Biochemist: How does a nanobody grip a surface where charged side chains sit among prolines and leucines? That is the problem posed by this largely helical site on translation initiation factor SUI1 from Nitratifractor.

The target sequence is: MFEIGAKIDAGWSSDNKQKKKSKSSEDALPPEKHTLKIRLEKRRGKWVTLCSPFRLPREEKSRLLSSLKKELGCGGTFKEETLELQGKRSEELRQALKQRGFSKTN

The starting nanobody is: QVQLVESGGGLVQAGGSLRLSCAASGFTISNSYAAWYRQAPGKEREWVAAIHASGGSTKYADSVKGRFTISRDNAKNTVYLQMNSLKPEDTAVYYCYVLSYRVYWGQGTQVTVSA

Co-folded model of the target and the binder:
């Protein structure tokens, strides 16, 4: 809900707090409209596979992450628009994303 | 038991309408991405329409904009594709797709549009 307790009488700008800001759901793309870059990083001696940028609502990122972790048998997380998976999984991830409609990857 | 079941396909004349349904059981679709794909003979499967989880924003392939409408009925756990002003090039097997804790595909339903 919203309301700061202070109401500006008849103020047009008082609705700024209630204005819907651009959200990832409004800017969301179907998988086929994503252009994703998969890359590897070494962190504290361990490999991490990264993929970005996703334009999806939070709920969809959560579902995607869960489905990928289950299929690939690894840990991972989403940080903002970047998917991070444990290990060197570039080709596995590319194929799993393709199966989910993310056909444009590097 | 988890499944997607499509229905509503059939034969229709050009200019006609069909409504496809995709009923989910064993999971809730309201917080999942859902989409329709189609595959014509000799062609690769192509994305047609999608409805996003949050807010339910919808997206369409250029070839169907203004003619097709995707929607979701959360009470019935079902996704729909209303297809109007059908053209022979819309002839294809239509597949429902849902991304939840895993990927789900329906079995496909045939849509045939005669000239």
């Amino acid at each position: 809900m919203f309301e700061i307790g202070a109401k500006i009488d008849a103020g047009w700008s008082s609705d700024n707090k209630q204005k819907k800001k651009s959200k990832s759901s409004e800017d969301a793309l179907p998988p086929e409209k994503h252009t994703l870059k998969i890359r590897l990083e070494k962190r504290r001696g361990k490999w991490v596979t990264l993929c970005s940028p996703f334009r999806l609502p939070r709920e969809e990122k959560s579902r995607l992450l869960s489905s990928l972790k289950k299929e690939l048998g690894c840990g991972g997380t989403f940080k903002e628009e970047t998917l991070e998976l444990q290990g060197k999984r570039s080709e596995e991830l590319r194929q799993a994303l393709k199966q989910r409609g993310f056909s444009k990857t590097n | 038991q988890v499944q997607l079941v499509e229905s509503g396909g059939g034969l229709v004349q050009a200019g006609g309408s069909l409504r496809l349904s995709c009923a989910a059981s064993g999971f809730t679709i309201s917080n999942s991405y859902a989409a329709w794909y189609r595959q014509a003979p000799g062609k690769e499967r192509e994305w047609v329409a999608a409805i996003h989880a949050s807010g339910g924003s919808t997206k369409y392939a250029d070839s169907v904009k203004g003619r097709f409408t995707i929607s979701r009925d959360n009470a019935k756990n079902t996704v729909y594709l209303q297809m109007n002003s059908l053209k022979p090039e819309d002839t294809a097997v239509y597949y429902c797709y849902v991304l939840s804790y895993r990927v789900y595909w329906g079995q496909g339903t045939q849509v045939t549009v005669s000239a």

Structural biologist: It has to reconcile polar and greasy chemistry. All structures and outcomes here are computed predictions, untested by experiment. Numbering runs sequentially along each chain, without an antibody scheme. Each candidate mutates the best binder so far, the template, and is compared with it.

Biochemist: What's the binding verdict on Y33→D, in CDR1?

Structural biologist: Unfavorable: much weaker predicted binding. The tyrosine rests against target P30, P31 and E60, whereas the mutant has no reliable placement. Aspartate probably sacrifices that packing while bringing a negative charge near E60.

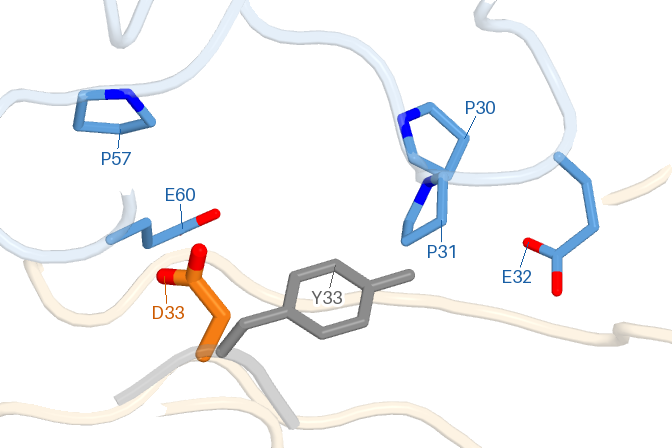
Y33→D laid onto the template's pose near target P30, P31 and E60, with the old side chain gray, the new one orange and target residues blue. Only one of the repeated predictions is pictured each time, with dashes for its possible hydrogen bonds; only those that persist from model to model count as bonds in the text.

Biochemist: Will H52→Y, in CDR2, let the binder engage more strongly?

Structural biologist: No, far less strongly, by prediction. Histidine contacts target A28 and L29 and hydrogen-bonds to E60. With tyrosine the pose becomes uncertain, perhaps because the larger ring cannot reproduce that bond.

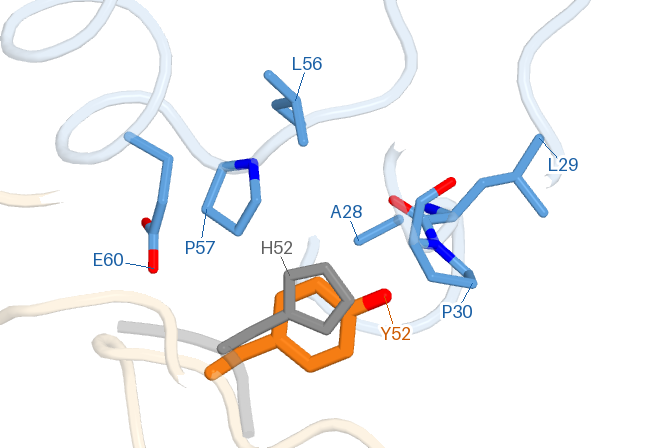
H52→Y beside target A28, L29 and E60.

Biochemist: Say we introduce Y33→F. Gain, loss, or no real change?

Structural biologist: A large predicted loss, with no dependable pose. Only the hydroxyl goes, and the tyrosine's packing against target P30, P31 and E60 doesn't explain why that matters so much.

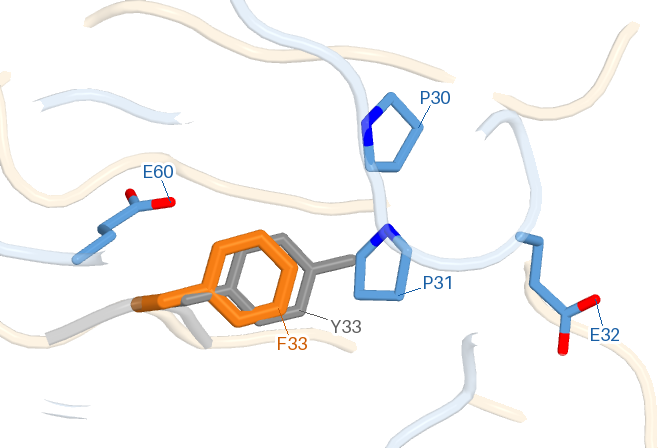
Y33→F beside target P30, P31, E32 and E60.

Biochemist: Tell me whether A50→T, in CDR2, affects binding.

Structural biologist: It seems to: modelled binding weakens sharply. Alanine only grazes target P30, yet threonine leaves the pose unresolved. There may be no room for a branched side chain.

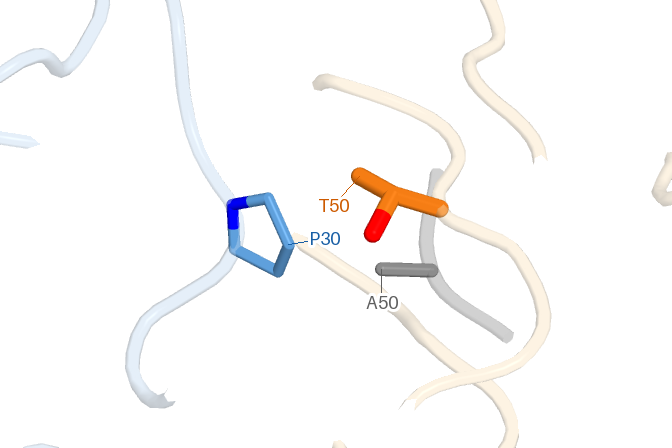
A50→T beside target P30.

Biochemist: What's the verdict on L99→D, in CDR3?

Structural biologist: Unfavorable: far weaker computed binding. Leucine lies against target L64, while the aspartate candidate finds no convincing fit. A charge likely suits this hydrophobic contact poorly.

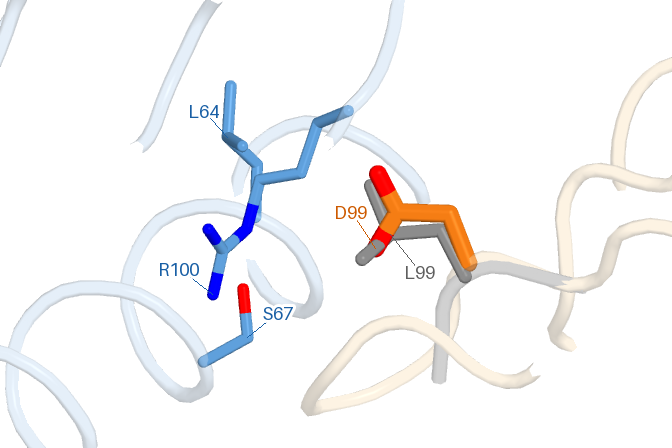
L99→D laid onto the template's pose near target L64, S67 and R100.

Biochemist: Will S100→Y, in CDR3, strengthen the grip?

Structural biologist: No, predicted binding stays about the same. A hydrogen bond to target R63 gives way to packing against it. Binder W47 and H52 gain contacts while Y97 and L99 lose packing, so the changes may cancel. The template keeps serine.

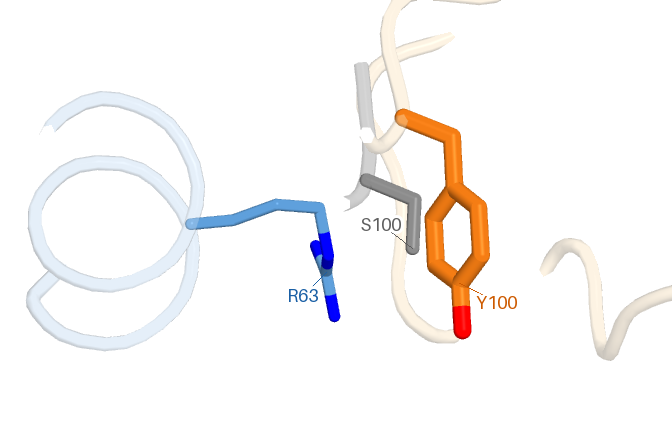
S100→Y beside target R63.

Biochemist: Suppose we make A53→F, in CDR2. Gain, loss, or neither?

Structural biologist: A heavy predicted loss. Alanine nestles against target E60 and hydrogen-bonds to it through the backbone. Phenylalanine leaves the placement doubtful, plausibly by crowding that close approach.

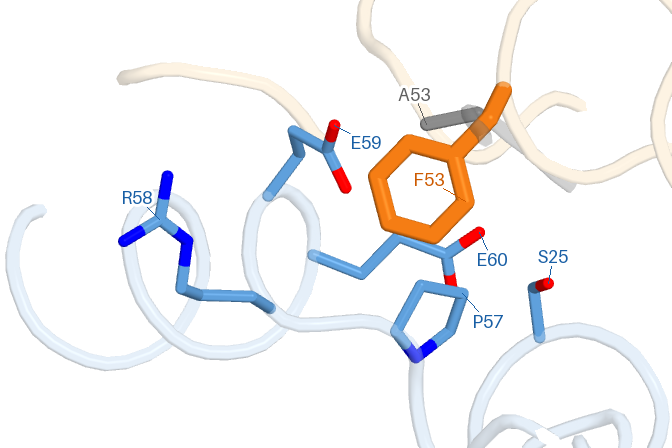
A53→F laid onto the template's pose near target P57, E59 and E60.

Biochemist: Does Y33→W affect binding?

Structural biologist: Apparently: expected binding falls steeply. No trustworthy pose replaces the tyrosine's fit against target P30, P31 and E60. As with phenylalanine, being aromatic seems insufficient.

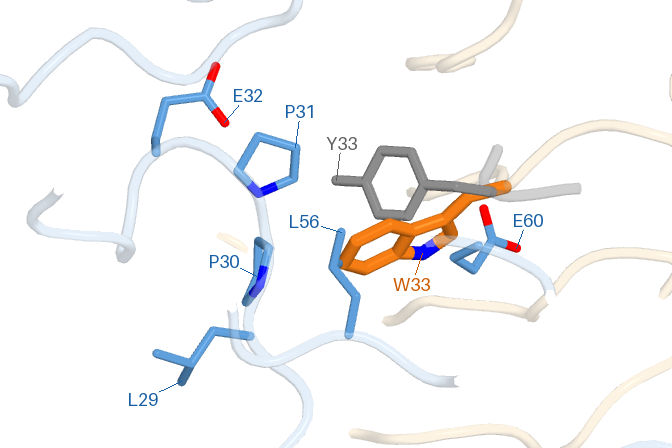
Y33→W beside target P30, P31 and E60.

Biochemist: What's the verdict on N31→S, in CDR1?

Structural biologist: Unfavorable: weaker predicted binding. Asparagine only brushes target E59 and R63, whereas serine hydrogen-bonds to R63. These contacts don't account for the decline.

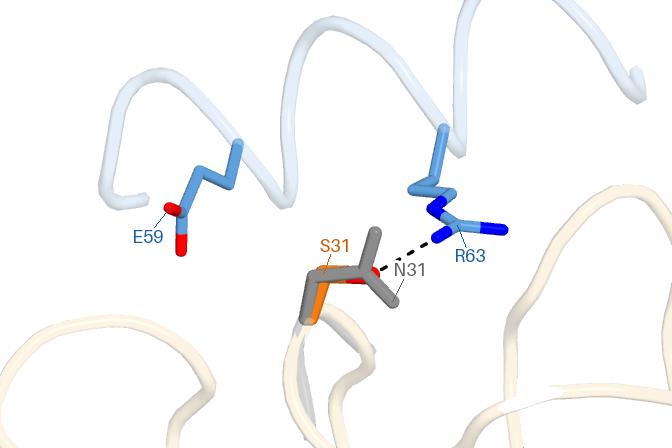
N31→S beside target E59 and R63.

Biochemist: Will S57→G, in CDR2, let the binder engage more strongly?

Structural biologist: Yes, more strongly in the prediction. Serine's hydrogen bond to the backbone of target S25 disappears and glycine makes no lasting contact, but binder N31 now settles against target E59. Glycine's flexibility may let the binder seat differently. This candidate becomes the template.

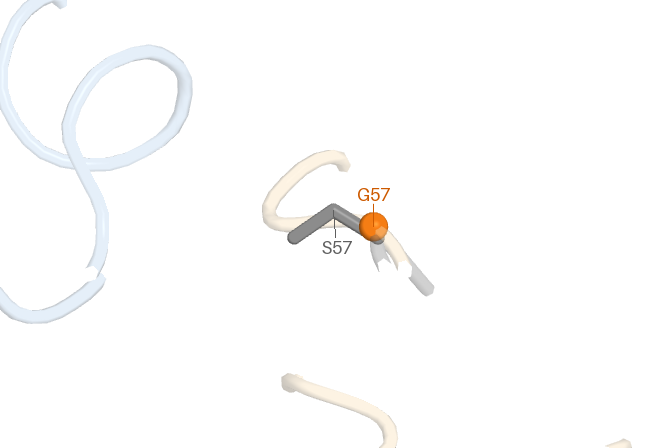
S57→G with the old binder laid onto the new pose and no target residue close enough to draw.

Biochemist: Say we put Y101→D into CDR3. Gain, loss, or no real change?

Structural biologist: A computed gain. Tyrosine leans on target R63 and S66, while aspartate forms a salt bridge with target K70. Negative charge probably complements this basic patch better. The template now carries S57→G/Y101→D.

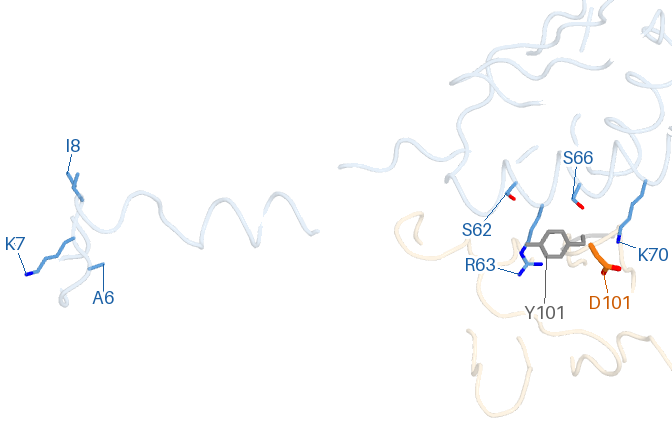
Y101→D beside target R63, S66 and K70.

Biochemist: Tell me whether Y33→R affects binding.

Structural biologist: It seems to: predicted binding weakens greatly, and the pose is uncertain. Although target E60 is acidic, a positive charge apparently cannot replace the ring's fit against it and the two prolines.

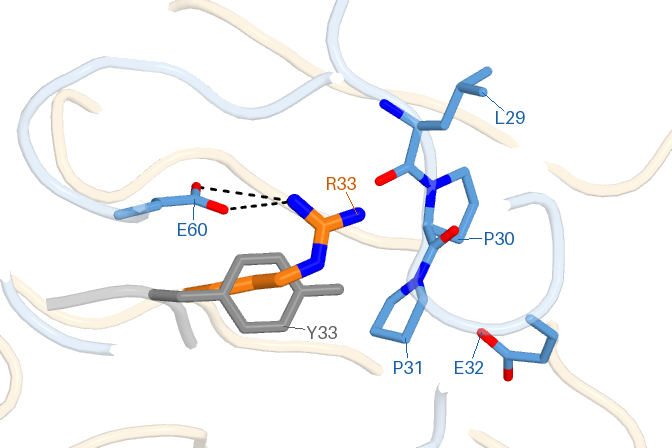
Y33→R beside target P30, P31, E32 and E60.

Biochemist: And the verdict on Y33→M?

Structural biologist: Unfavorable: much weaker modelled binding. Methionine still reaches target P31 and E60 but misses P30. Binder S30 also loses its backbone hydrogen bond to target R63, and binder L99 its contact with target L64. Hydrophobicity alone seems inadequate here.

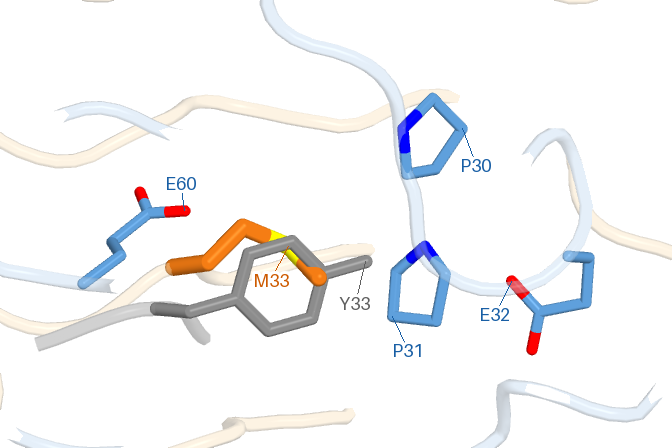
Y33→M beside target P30, P31 and E60.

Biochemist: Will S100→W make the binder hold more strongly?

Structural biologist: No, it is expected to hold far less strongly. Tryptophan lies against target R63 in place of serine's hydrogen bond. Binder S30 and S32 lose their bonds to that arginine too, and binder Y97 loses packing with target R100. Tyrosine is tolerated in the earlier template, so the greater bulk or the changed surroundings may be responsible.

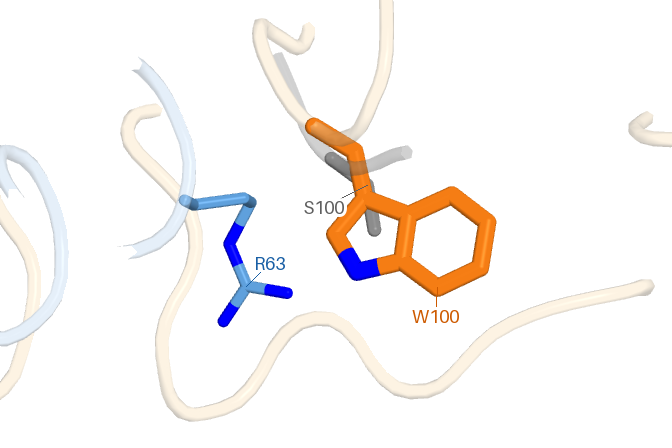
S100→W beside target R63, with the old binder laid onto the new pose.

Biochemist: Suppose we make K59→I, in CDR2. Gain, loss, or neither?

Structural biologist: A large predicted loss. Isoleucine preserves contact with target P30 but cannot make lysine's hydrogen bond to the backbone of target A28. Binder W47 picks up target K33, while binder S30 and S32 lose their bonds to target R63. The lysine may help align the wider interface.

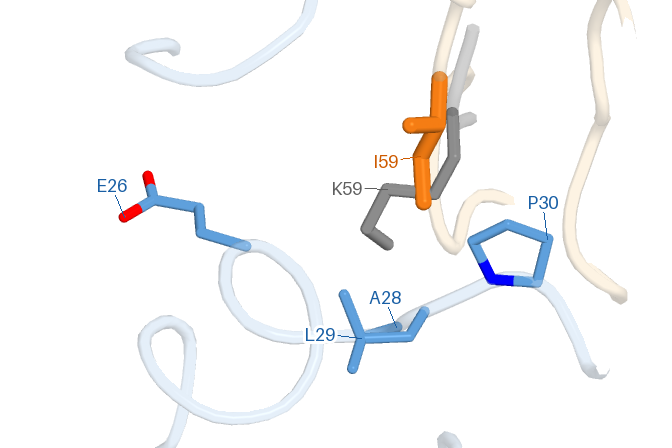
K59→I beside target A28 and P30.

Biochemist: Tell me whether S32→N, in CDR1, affects binding.

Structural biologist: It seems to: predicted binding improves, and the mutation joins the template. Both residues hydrogen-bond to target R63. Binder S30 and N31 lose backbone bonds to that arginine, and binder Y33 loses contact with target P30. Asparagine's longer reach might give better geometry, but the contacts leave the gain unexplained.

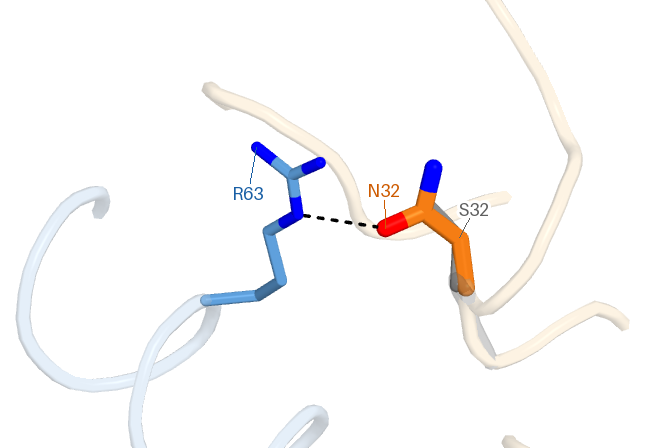
S32→N beside target R63.

Biochemist: Which design comes out best overall?

Structural biologist: The one carrying S32→N/S57→G/Y101→D, predicted to bind far better than the start, with a confidently modelled interface.

Its sequence is: QVQLVESGGGLVQAGGSLRLSCAASGFTISNNYAAWYRQAPGKEREWVAAIHASGGGTKYADSVKGRFTISRDNAKNTVYLQMNSLKPEDTAVYYCYVLSDRVYWGQGTQVTVSA

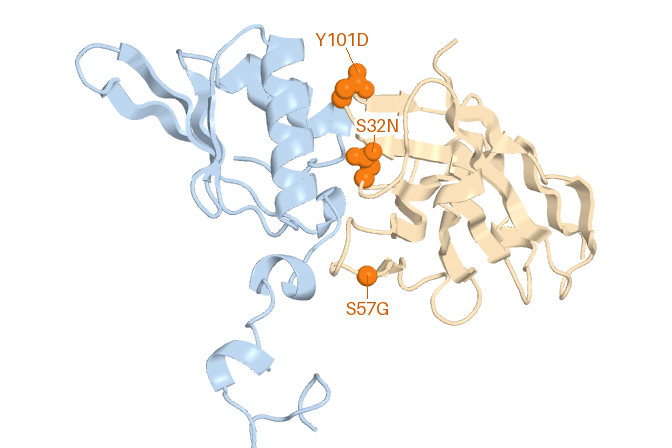
The whole final complex, with the target pale blue, the binder pale orange and the side chains changed by S32→N/S57→G/Y101→D as orange spheres.

Biochemist: So what does this target want from a binder?

Structural biologist: Around target P30, P31 and E60, the predictions favor a close fit: tyrosine at binder position 33, a hydrogen-bonding histidine at 52, small alanines at 50 and 53, and lysine at 59 to reach the target backbone. Glycine is preferred to serine at 57.

Along the target helix bearing R63, L64 and K70, they favor asparagines at binder positions 31 and 32, hydrophobic leucine at 99 and acidic aspartate at 101. Binder Y37 and W47 also meet target E32, and binder Y97 and V103 meet target R100, though no candidate varies them.

The predictions argue against replacing binder Y33, even with another aromatic, adding bulk at 50, 52 or 53, or placing aspartate at 99, tryptophan at 100 or isoleucine at 59. They favor negative charge where it meets a basic partner, and closely fitted packing against the target's prolines and leucines.